The target is a thiamine pyrophosphate-dependent enzyme from Streptosporangiales: MTPQPMTPQPMTPQPTIPPTTTPVMNSTEALEALIKCSGHQPVVFTTGYTCRRAYALHDAPNHFYMTGSMGLAGAIGTGLALADPATPVLVVDGDGSLLMNPANSLLATAYDVHNLHHVVLDNGRNESTGGQPTVAAGVRFPHLASGLGYRDARTVNDVHELAGRLGELTRDGGRGPTFTHCPVTDAGAHPGERVDIPLPEISQRLADWLAQHRRGRV

The starting design is a 68-residue minibinder: DLEEKFEKFKKESKNSTEAQKKFEDYLYKKIKEKAKGDPDKEALLEAGLKTNIPPILAGIKLVWGIDN

A model of the two together, with the target as the first chain:
């Protein structure tokens, strides 16, 4: 244990969590990179601002928007990936979703679902506290993901790194289950739009897209 | 073979609800078998697995083209 240098005691109480830095990538830039790579595989977007922003930026039939069920985007994605091992599946979560339902991650990792790629957009914000550091801000997400059994867990910090990672995972056959932690800010991010597509239609259009995708794979 | 197993349950069941329940129970059992021998994973799965199985099946059905 290093002795405290001859610095004065803190003048005010501070969180035990290290000082936060503002991420250089905002939520819109991250989602744009995800959407750009999504033309050849299904993407499941978690409920809330994640799916509302994705929908507003660009909608496509292979986008599945989770409405109402926090923490279950990974379960849908796991099912898709189990049923068609030849197709990469992207799941886009928020930091709260993983913490609410870690059992979902164990399903993917225990079954070694190699084509499942989990992306977590971590804005670090507790909406109810007006921006105080959250429990999520203290979480070392790649370490947590490795403990849950993900094969490849890493943090990407800018849109260039994210785009390169997505290419590895989808186009270059990166083997999962993988976990990508994306620190993001909501500053300057698109406000999003309500997803006006009913859930049965979201489901049917993805099913139709998957049927066409599987036929074309021959 | 998951698809083969689901077809078997469909033949054995009086309706789609019963077939789905049998398949959900099968998935639960298989996932617990894969976690066997890891007490931390077994405990975490026991705490949360039932909530996750129905949406996993929903995802499977989208690929197989079975009723959503």

The site is largely helical and nonpolar. The binder's third helix lies along target Leu72, Ala75, Ile76, Gly79, Leu80 and Ala83, reaching Asn101 and Leu106 in one direction and Phe64 and Arg214 in the other. Its second helix meets target Leu107, Ala110 and Tyr111.

All structures and outcomes here are computed rather than measured. Each variant is made from, and compared with, the parent sequence, meaning the best binder so far.

## Variant 1

Binder Pro55 rests against target Leu72, Ala75 and Ile76, and binder Ile56 against Ala75 and Leu107. Where does p.Pro55Leu + p.Ile56Lys stand relative to the parent sequence?

Prediction: Far behind. No reliable bound arrangement emerges. A likely cause is lysine's charge entering a nonpolar patch, though the leucine may contribute.

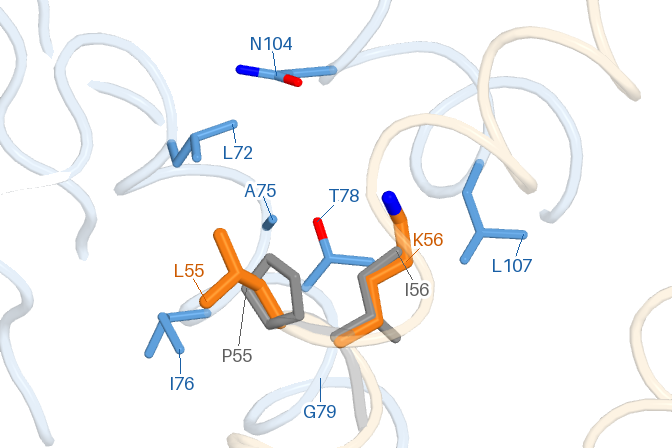
Close-up of p.Pro55Leu + p.Ile56Lys with target Leu72, Ala75, Ile76 and Leu107, showing old side chains in gray, new in orange and target residues in blue. Throughout, dashed lines are the polar contacts of just the one model drawn; the discussion ignores those that don't recur across predictions.

## Variant 2

Binder Leu44 touches target Pro102, Ala103 and Leu106, while binder Ile56 meets Ala75 and Leu107. Would p.Leu44Ala + p.Ile56Glu make binding worse or better?

Prediction: Much worse. Again the binder cannot be placed with confidence. Position 56 appears to reject either charge, although shortening Leu44 could also cost packing.

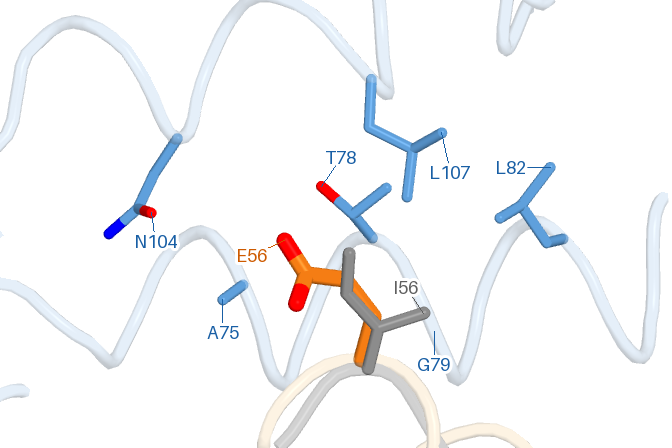
Close-up of p.Ile56Glu with target Ala75, Thr78 and Leu107.

## Variant 3

Binder Lys41 leans on target Leu106, and binder Ile60 covers Gly79 and Ala83. Does p.Lys41Ala + p.Ile60Phe gain or lose affinity?

Prediction: It loses affinity. Phe60 adds target Leu82, but Ala41 makes no lasting contact and binder Leu44 loses target Ala103. Either the lost packing or an awkwardly fitting ring could be responsible.

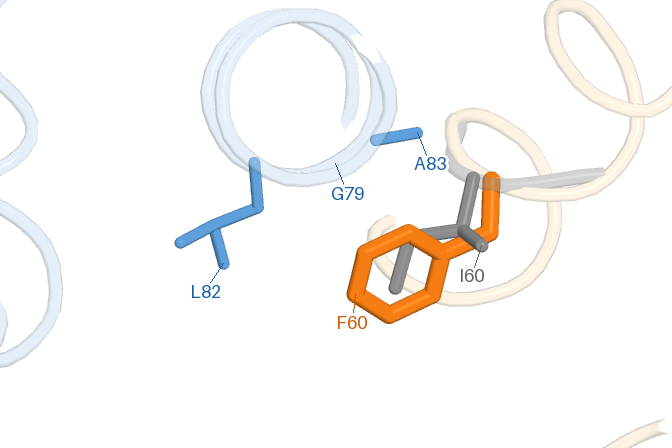
Close-up of p.Ile60Phe with target Gly79, Leu82 and Ala83.

## Variant 4

Binder Leu45 contacts target Leu106, and binder Pro55 sits on Leu72, Ala75 and Ile76. What's the binding verdict on p.Leu45Tyr + p.Pro55Trp?

Prediction: Indifferent, with no real change. Tyr45 keeps target Leu106, and Trp55 trades target Ala75 for Met66 and Ser69. Binder Leu44 loses target Pro102 and Ala103. Position 55 seems to have room for a large ring.

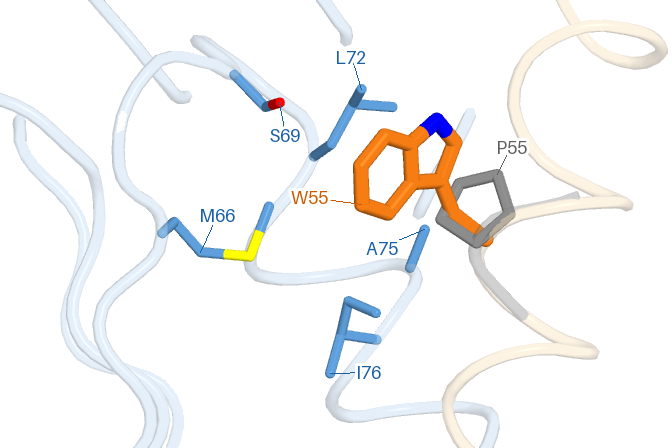
Close-up of p.Pro55Trp with target Met66, Ser69, Leu72 and Ile76.

## Variant 5

Binder Leu45 lies against target Leu106, and binder Ile56 against Ala75 and Leu107. Where does p.Leu45Trp + p.Ile56Phe stand against the parent sequence?

Prediction: Level with it. Trp45 only grazes target Leu106, while Phe56 adds target Thr78, Gly79 and Leu82. Position 56 apparently accepts bulk that stays nonpolar.

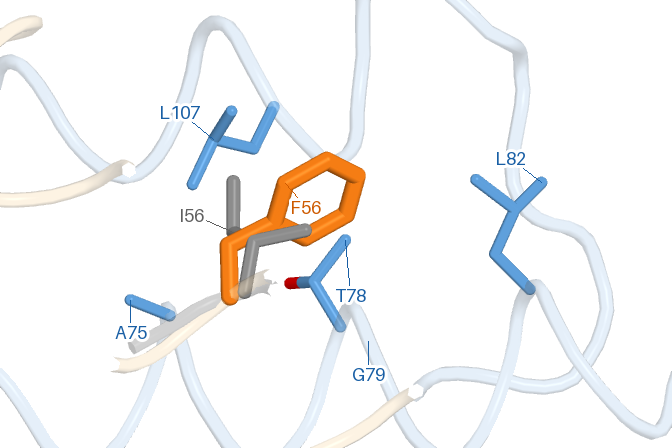
Close-up of p.Ile56Phe with target Ala75, Thr78, Gly79, Leu82 and Leu107.

## Variant 6

At opposite ends of the third helix, binder Lys41 and Trp64 touch target Leu106 and Ala83, respectively. Would p.Lys41Val + p.Trp64Asn bind worse or better?

Prediction: Worse. Val41 scarcely reaches target Leu106, and Asn64 has no stable partner. Target Tyr111 exchanges binder Lys34 for Leu27. Thinner packing at either end of the helix may explain the decline.

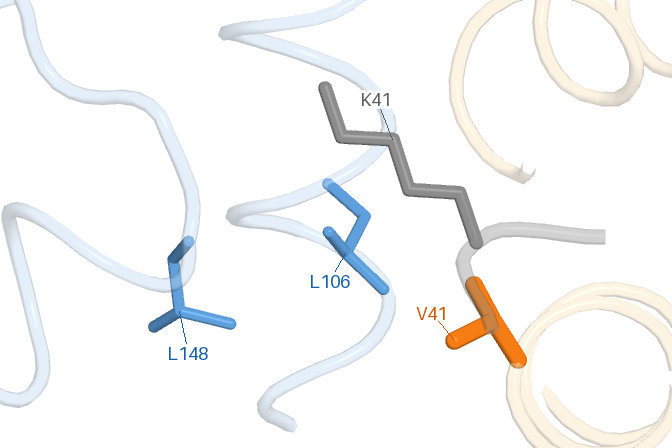
Close-up of p.Lys41Val with target Leu106 and Leu148.

## Variant 7

Binder Ala58 brushes target Ile76, and binder Trp64 rests on Ala83. Does p.Ala58Leu + p.Trp64Leu gain or lose affinity?

Prediction: Neither; affinity is about the same. Leu58 only skims target Phe64 and Ile76, while Leu64 keeps target Ala83. This suggests that the binder can do without the tryptophan ring.

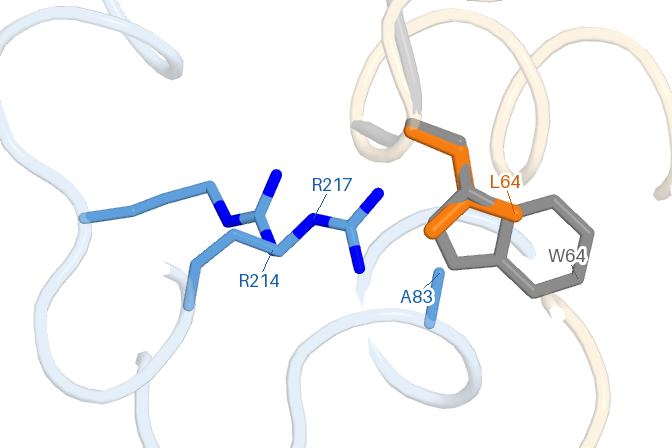
Close-up of p.Trp64Leu with target Ala83, Arg214 and Arg217.

## Variant 8

Binder Ile31, in the second helix, contacts target Leu107, and binder Trp64 contacts Ala83. What's the verdict on p.Ile31Phe + p.Trp64Leu?

Prediction: Favorable, with stronger binding. Phe31 spans target Leu107 and Tyr111, while Leu64 lightly touches target Arg214. Packing between the aromatic rings may help, but neither change is tested alone. Both carry forward into the new parent sequence.

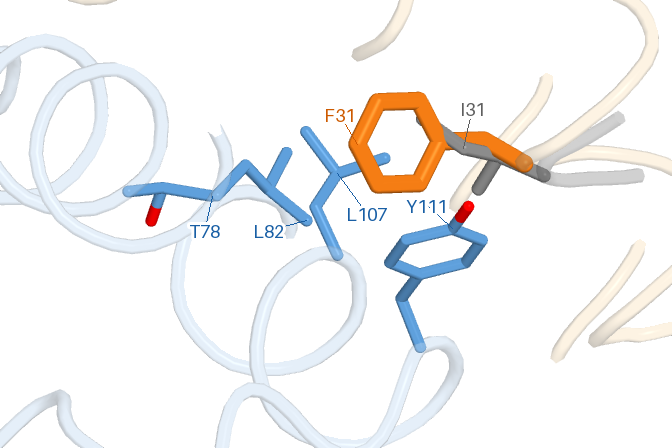
Close-up of p.Ile31Phe with target Leu107 and Tyr111.

## Variant 9

Binder Asn52 hydrogen-bonds to target Asn101 and touches Asn104 and Leu107; binder Asp67, in the tail, has no regular partner. Where does p.Asn52Ser + p.Asp67Asn stand relative to the parent sequence?

Prediction: Level with it. Ser52 hydrogen-bonds to target Asn101 and Asn104, and Asn67 to target Gln204. The new bonds may do little more than replace bonds to water.

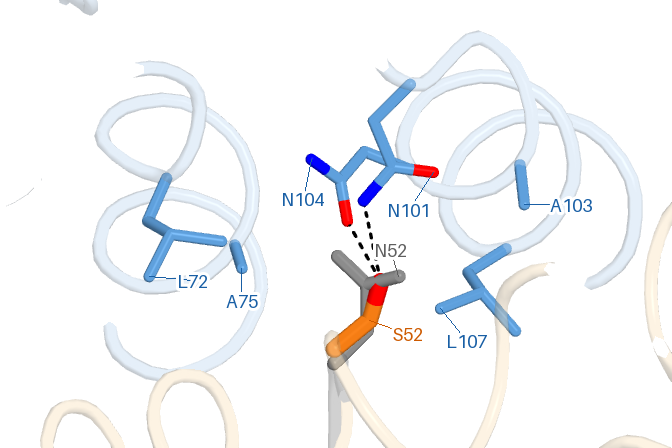
Close-up of p.Asn52Ser with target Asn101, Asn104 and Leu107.

## Variant 10

Binder Phe31 meets target Leu107 and Tyr111, and binder Ile56 now touches Ala75, Thr78 and Leu107. Would p.Phe31Met + p.Ile56Lys make binding worse or better?

Prediction: Much worse. No dependable complex appears. Charge at position 56 has now fared badly alongside three different changes, pointing to the cost of pulling a charged group out of water.

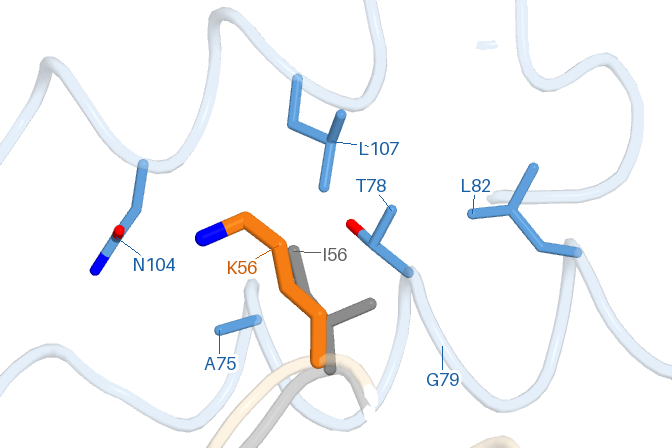
Close-up of p.Ile56Lys with target Ala75, Thr78 and Leu107.

## Variant 11

Binder Ile60 covers target Gly79 and Ala83, while binder Leu62 nestles against target Phe64, Leu80 and Ser203. Does p.Ile60Asp + p.Leu62Phe gain or lose affinity?

Prediction: It loses a great deal. The binder's placement becomes uncertain. Aspartate probably finds nothing to offset its charge on this surface, though the phenylalanine may share the blame.

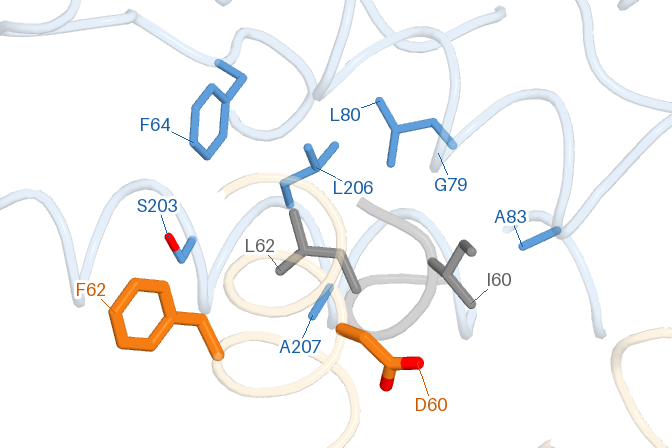
Close-up of p.Ile60Asp + p.Leu62Phe, laid onto the parent sequence's pose, with target Phe64, Gly79, Leu80 and Ala83.

## Variant 12

Binder Ile60 again starts on target Gly79 and Ala83, and binder Leu62 on target Phe64, Leu80 and Ser203. What's the verdict on p.Ile60Trp + p.Leu62Phe?

Prediction: Unfavorable, with far weaker binding. Both rings keep the old partners, with Trp60 adding target Leu82 and Phe62 adding target Leu206, so the contacts do not explain the loss. Perhaps tryptophan is too bulky where the helices approach closely.

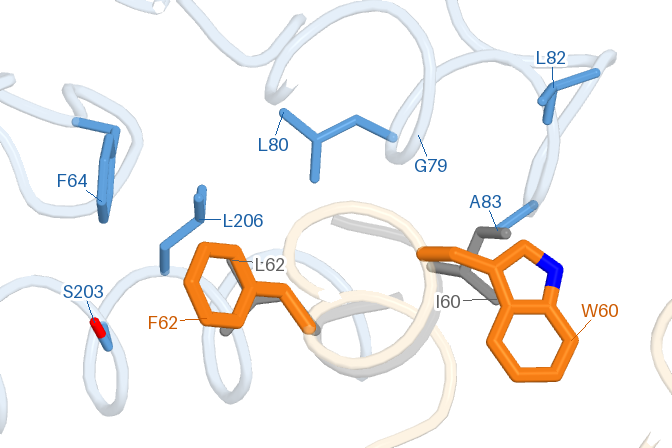
Close-up of p.Ile60Trp + p.Leu62Phe with target Phe64, Gly79, Leu82, Ala83 and Leu206.

## Variant 13

Binder Pro55 touches target Leu72, Ala75 and Ile76, and binder Leu62 touches target Phe64, Leu80 and Ser203. Where does p.Pro55Tyr + p.Leu62Trp stand against the parent sequence?

Prediction: Level with it. Tyr55 adds target Met66 and a hydrogen bond to Ser69; Trp62 trades target Leu80 for Ile76, Leu206 and Ala207. Losses elsewhere, including binder Ile56's contact with target Thr78, may cancel these gains.

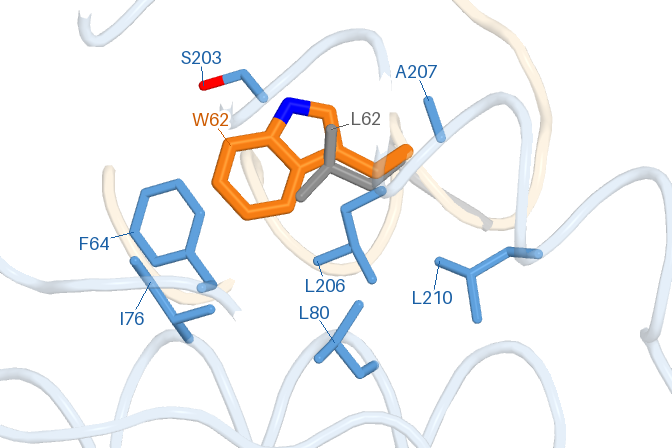
Close-up of p.Leu62Trp with target Phe64, Ile76, Leu206 and Ala207.

## Variant 14

Binder Lys34, in the second helix, lies across target Ala110 and Tyr111, and binder Ile60 across Gly79 and Ala83. Would p.Lys34Ile + p.Ile60Ser bind worse or better?

Prediction: Worse. Ile34 keeps both partners. Ser60 hydrogen-bonds to the backbone of target Gly79 but loses Ala83, and that bond is probably a poor substitute for isoleucine's nonpolar cover.

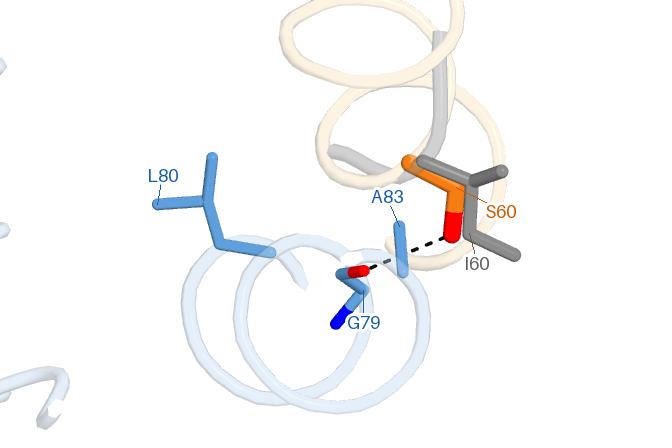
Close-up of p.Ile60Ser with target Gly79, Leu80 and Ala83.

## Variant 15

Binder Lys41 contacts target Leu106, and binder Ile56 contacts Ala75, Thr78 and Leu107. Does p.Lys41Met + p.Ile56Leu gain or lose affinity?

Prediction: Neither; affinity is essentially unchanged. Met41 retains target Leu106, plausibly by mimicking lysine's long hydrocarbon stem. Leu56 gives up target Ala75 but keeps a nonpolar surface against Thr78 and Leu107.

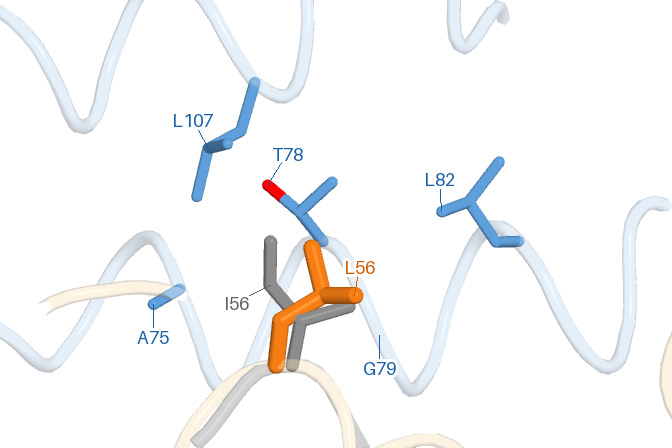
Close-up of p.Ile56Leu with target Ala75, Thr78 and Leu107.

## Variant 16

Binder Phe31 rests on target Leu107 and Tyr111, while binder Gly48, in the third helix, hardly reaches Ala103. What's the verdict on p.Phe31Ile + p.Gly48Ala?

Prediction: Favorable, with far stronger binding. The restored Ile31 holds both partners, and Ala48 settles against target Ala103 and Leu107. In the binder's first helix, Glu3 gains target Pro85 and Phe6 gains target Leu82 and Ala83, while binder Leu2, Lys30 and Lys41 lose contacts.

Alanine's methyl group may fill a gap and steady the helix, though its effect is not separated from the reversion at 31. Both changes carry forward.

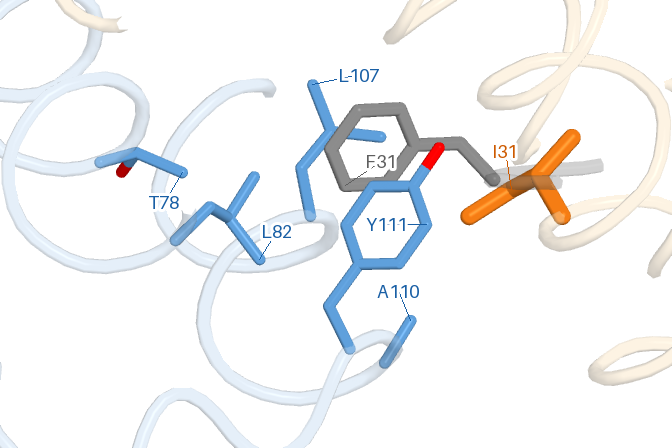
Close-up of p.Phe31Ile with target Leu107, Ala110 and Tyr111.

## Variant 17

Binder Phe6 covers target Leu82 and Ala83; binder Ile53, in the third helix, has no lasting target contact. Where does p.Phe6Leu + p.Ile53Leu stand relative to the parent sequence?

Prediction: Behind it. Leu6 keeps only target Ala83, Leu53 stays out of the interface, and binder Glu7 loses its salt bridge to target Arg214. The smaller side chain may seat the first helix less well, or Leu53 may disturb the binder's own packing.

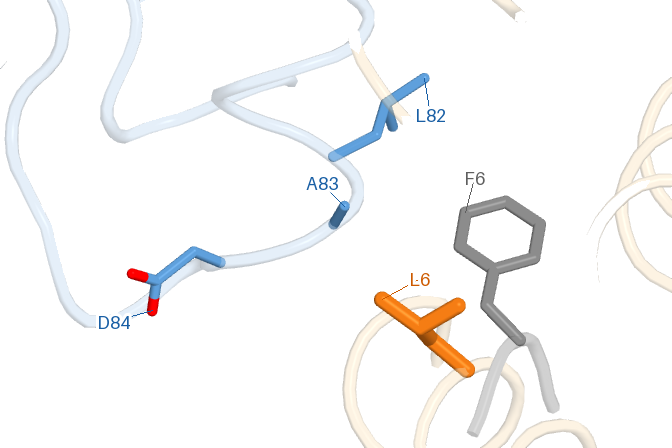
Close-up of p.Phe6Leu with target Leu82, Ala83 and Asp84.

## What this target wants

The best design overall is variant 16: DLEEKFEKFKKESKNSTEAQKKFEDYLYKKIKEKAKGDPDKEALLEAALKTNIPPILAGIKLVLGIDN

It is predicted to bind far better than the starting design, yet differs only by p.Gly48Ala + p.Trp64Leu.

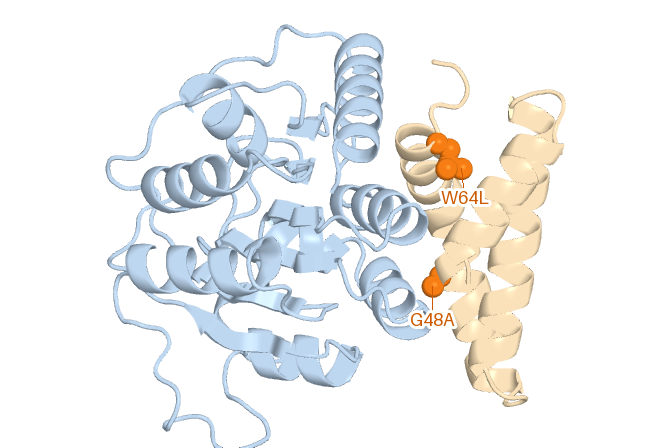
The whole final complex, with the target pale blue, the binder pale orange and the side chains of p.Gly48Ala + p.Trp64Leu as orange spheres.

The predictions favor a closely fitting, mostly nonpolar third helix. Binder position 48 suits alanine against target Ala103 and Leu107. Position 56 needs a nonpolar side chain, with isoleucine, leucine and phenylalanine all tolerated. Position 60 does best as isoleucine over target Gly79 and Ala83. Binder Pro55, Leu62 and Val63 extend this face, while asparagine or serine at 52 supplies a hydrogen bond to target Asn101.

Around that core, the favored design places Ile31 against target Leu107 and Tyr111, Phe6 over target Leu82 and Ala83, and Glu7 beside target Arg214, which also bonds to the backbone of binder Val63.

The predictions argue against charge at 56 and against charged, small polar or aromatic residues at 60. Variants with large rings at 45, 55 or 62 bring no predicted gain, even when they touch more of the target. Because the changes come in pairs, these preferences are inferences, firmest at 56 and 60, where several variants agree.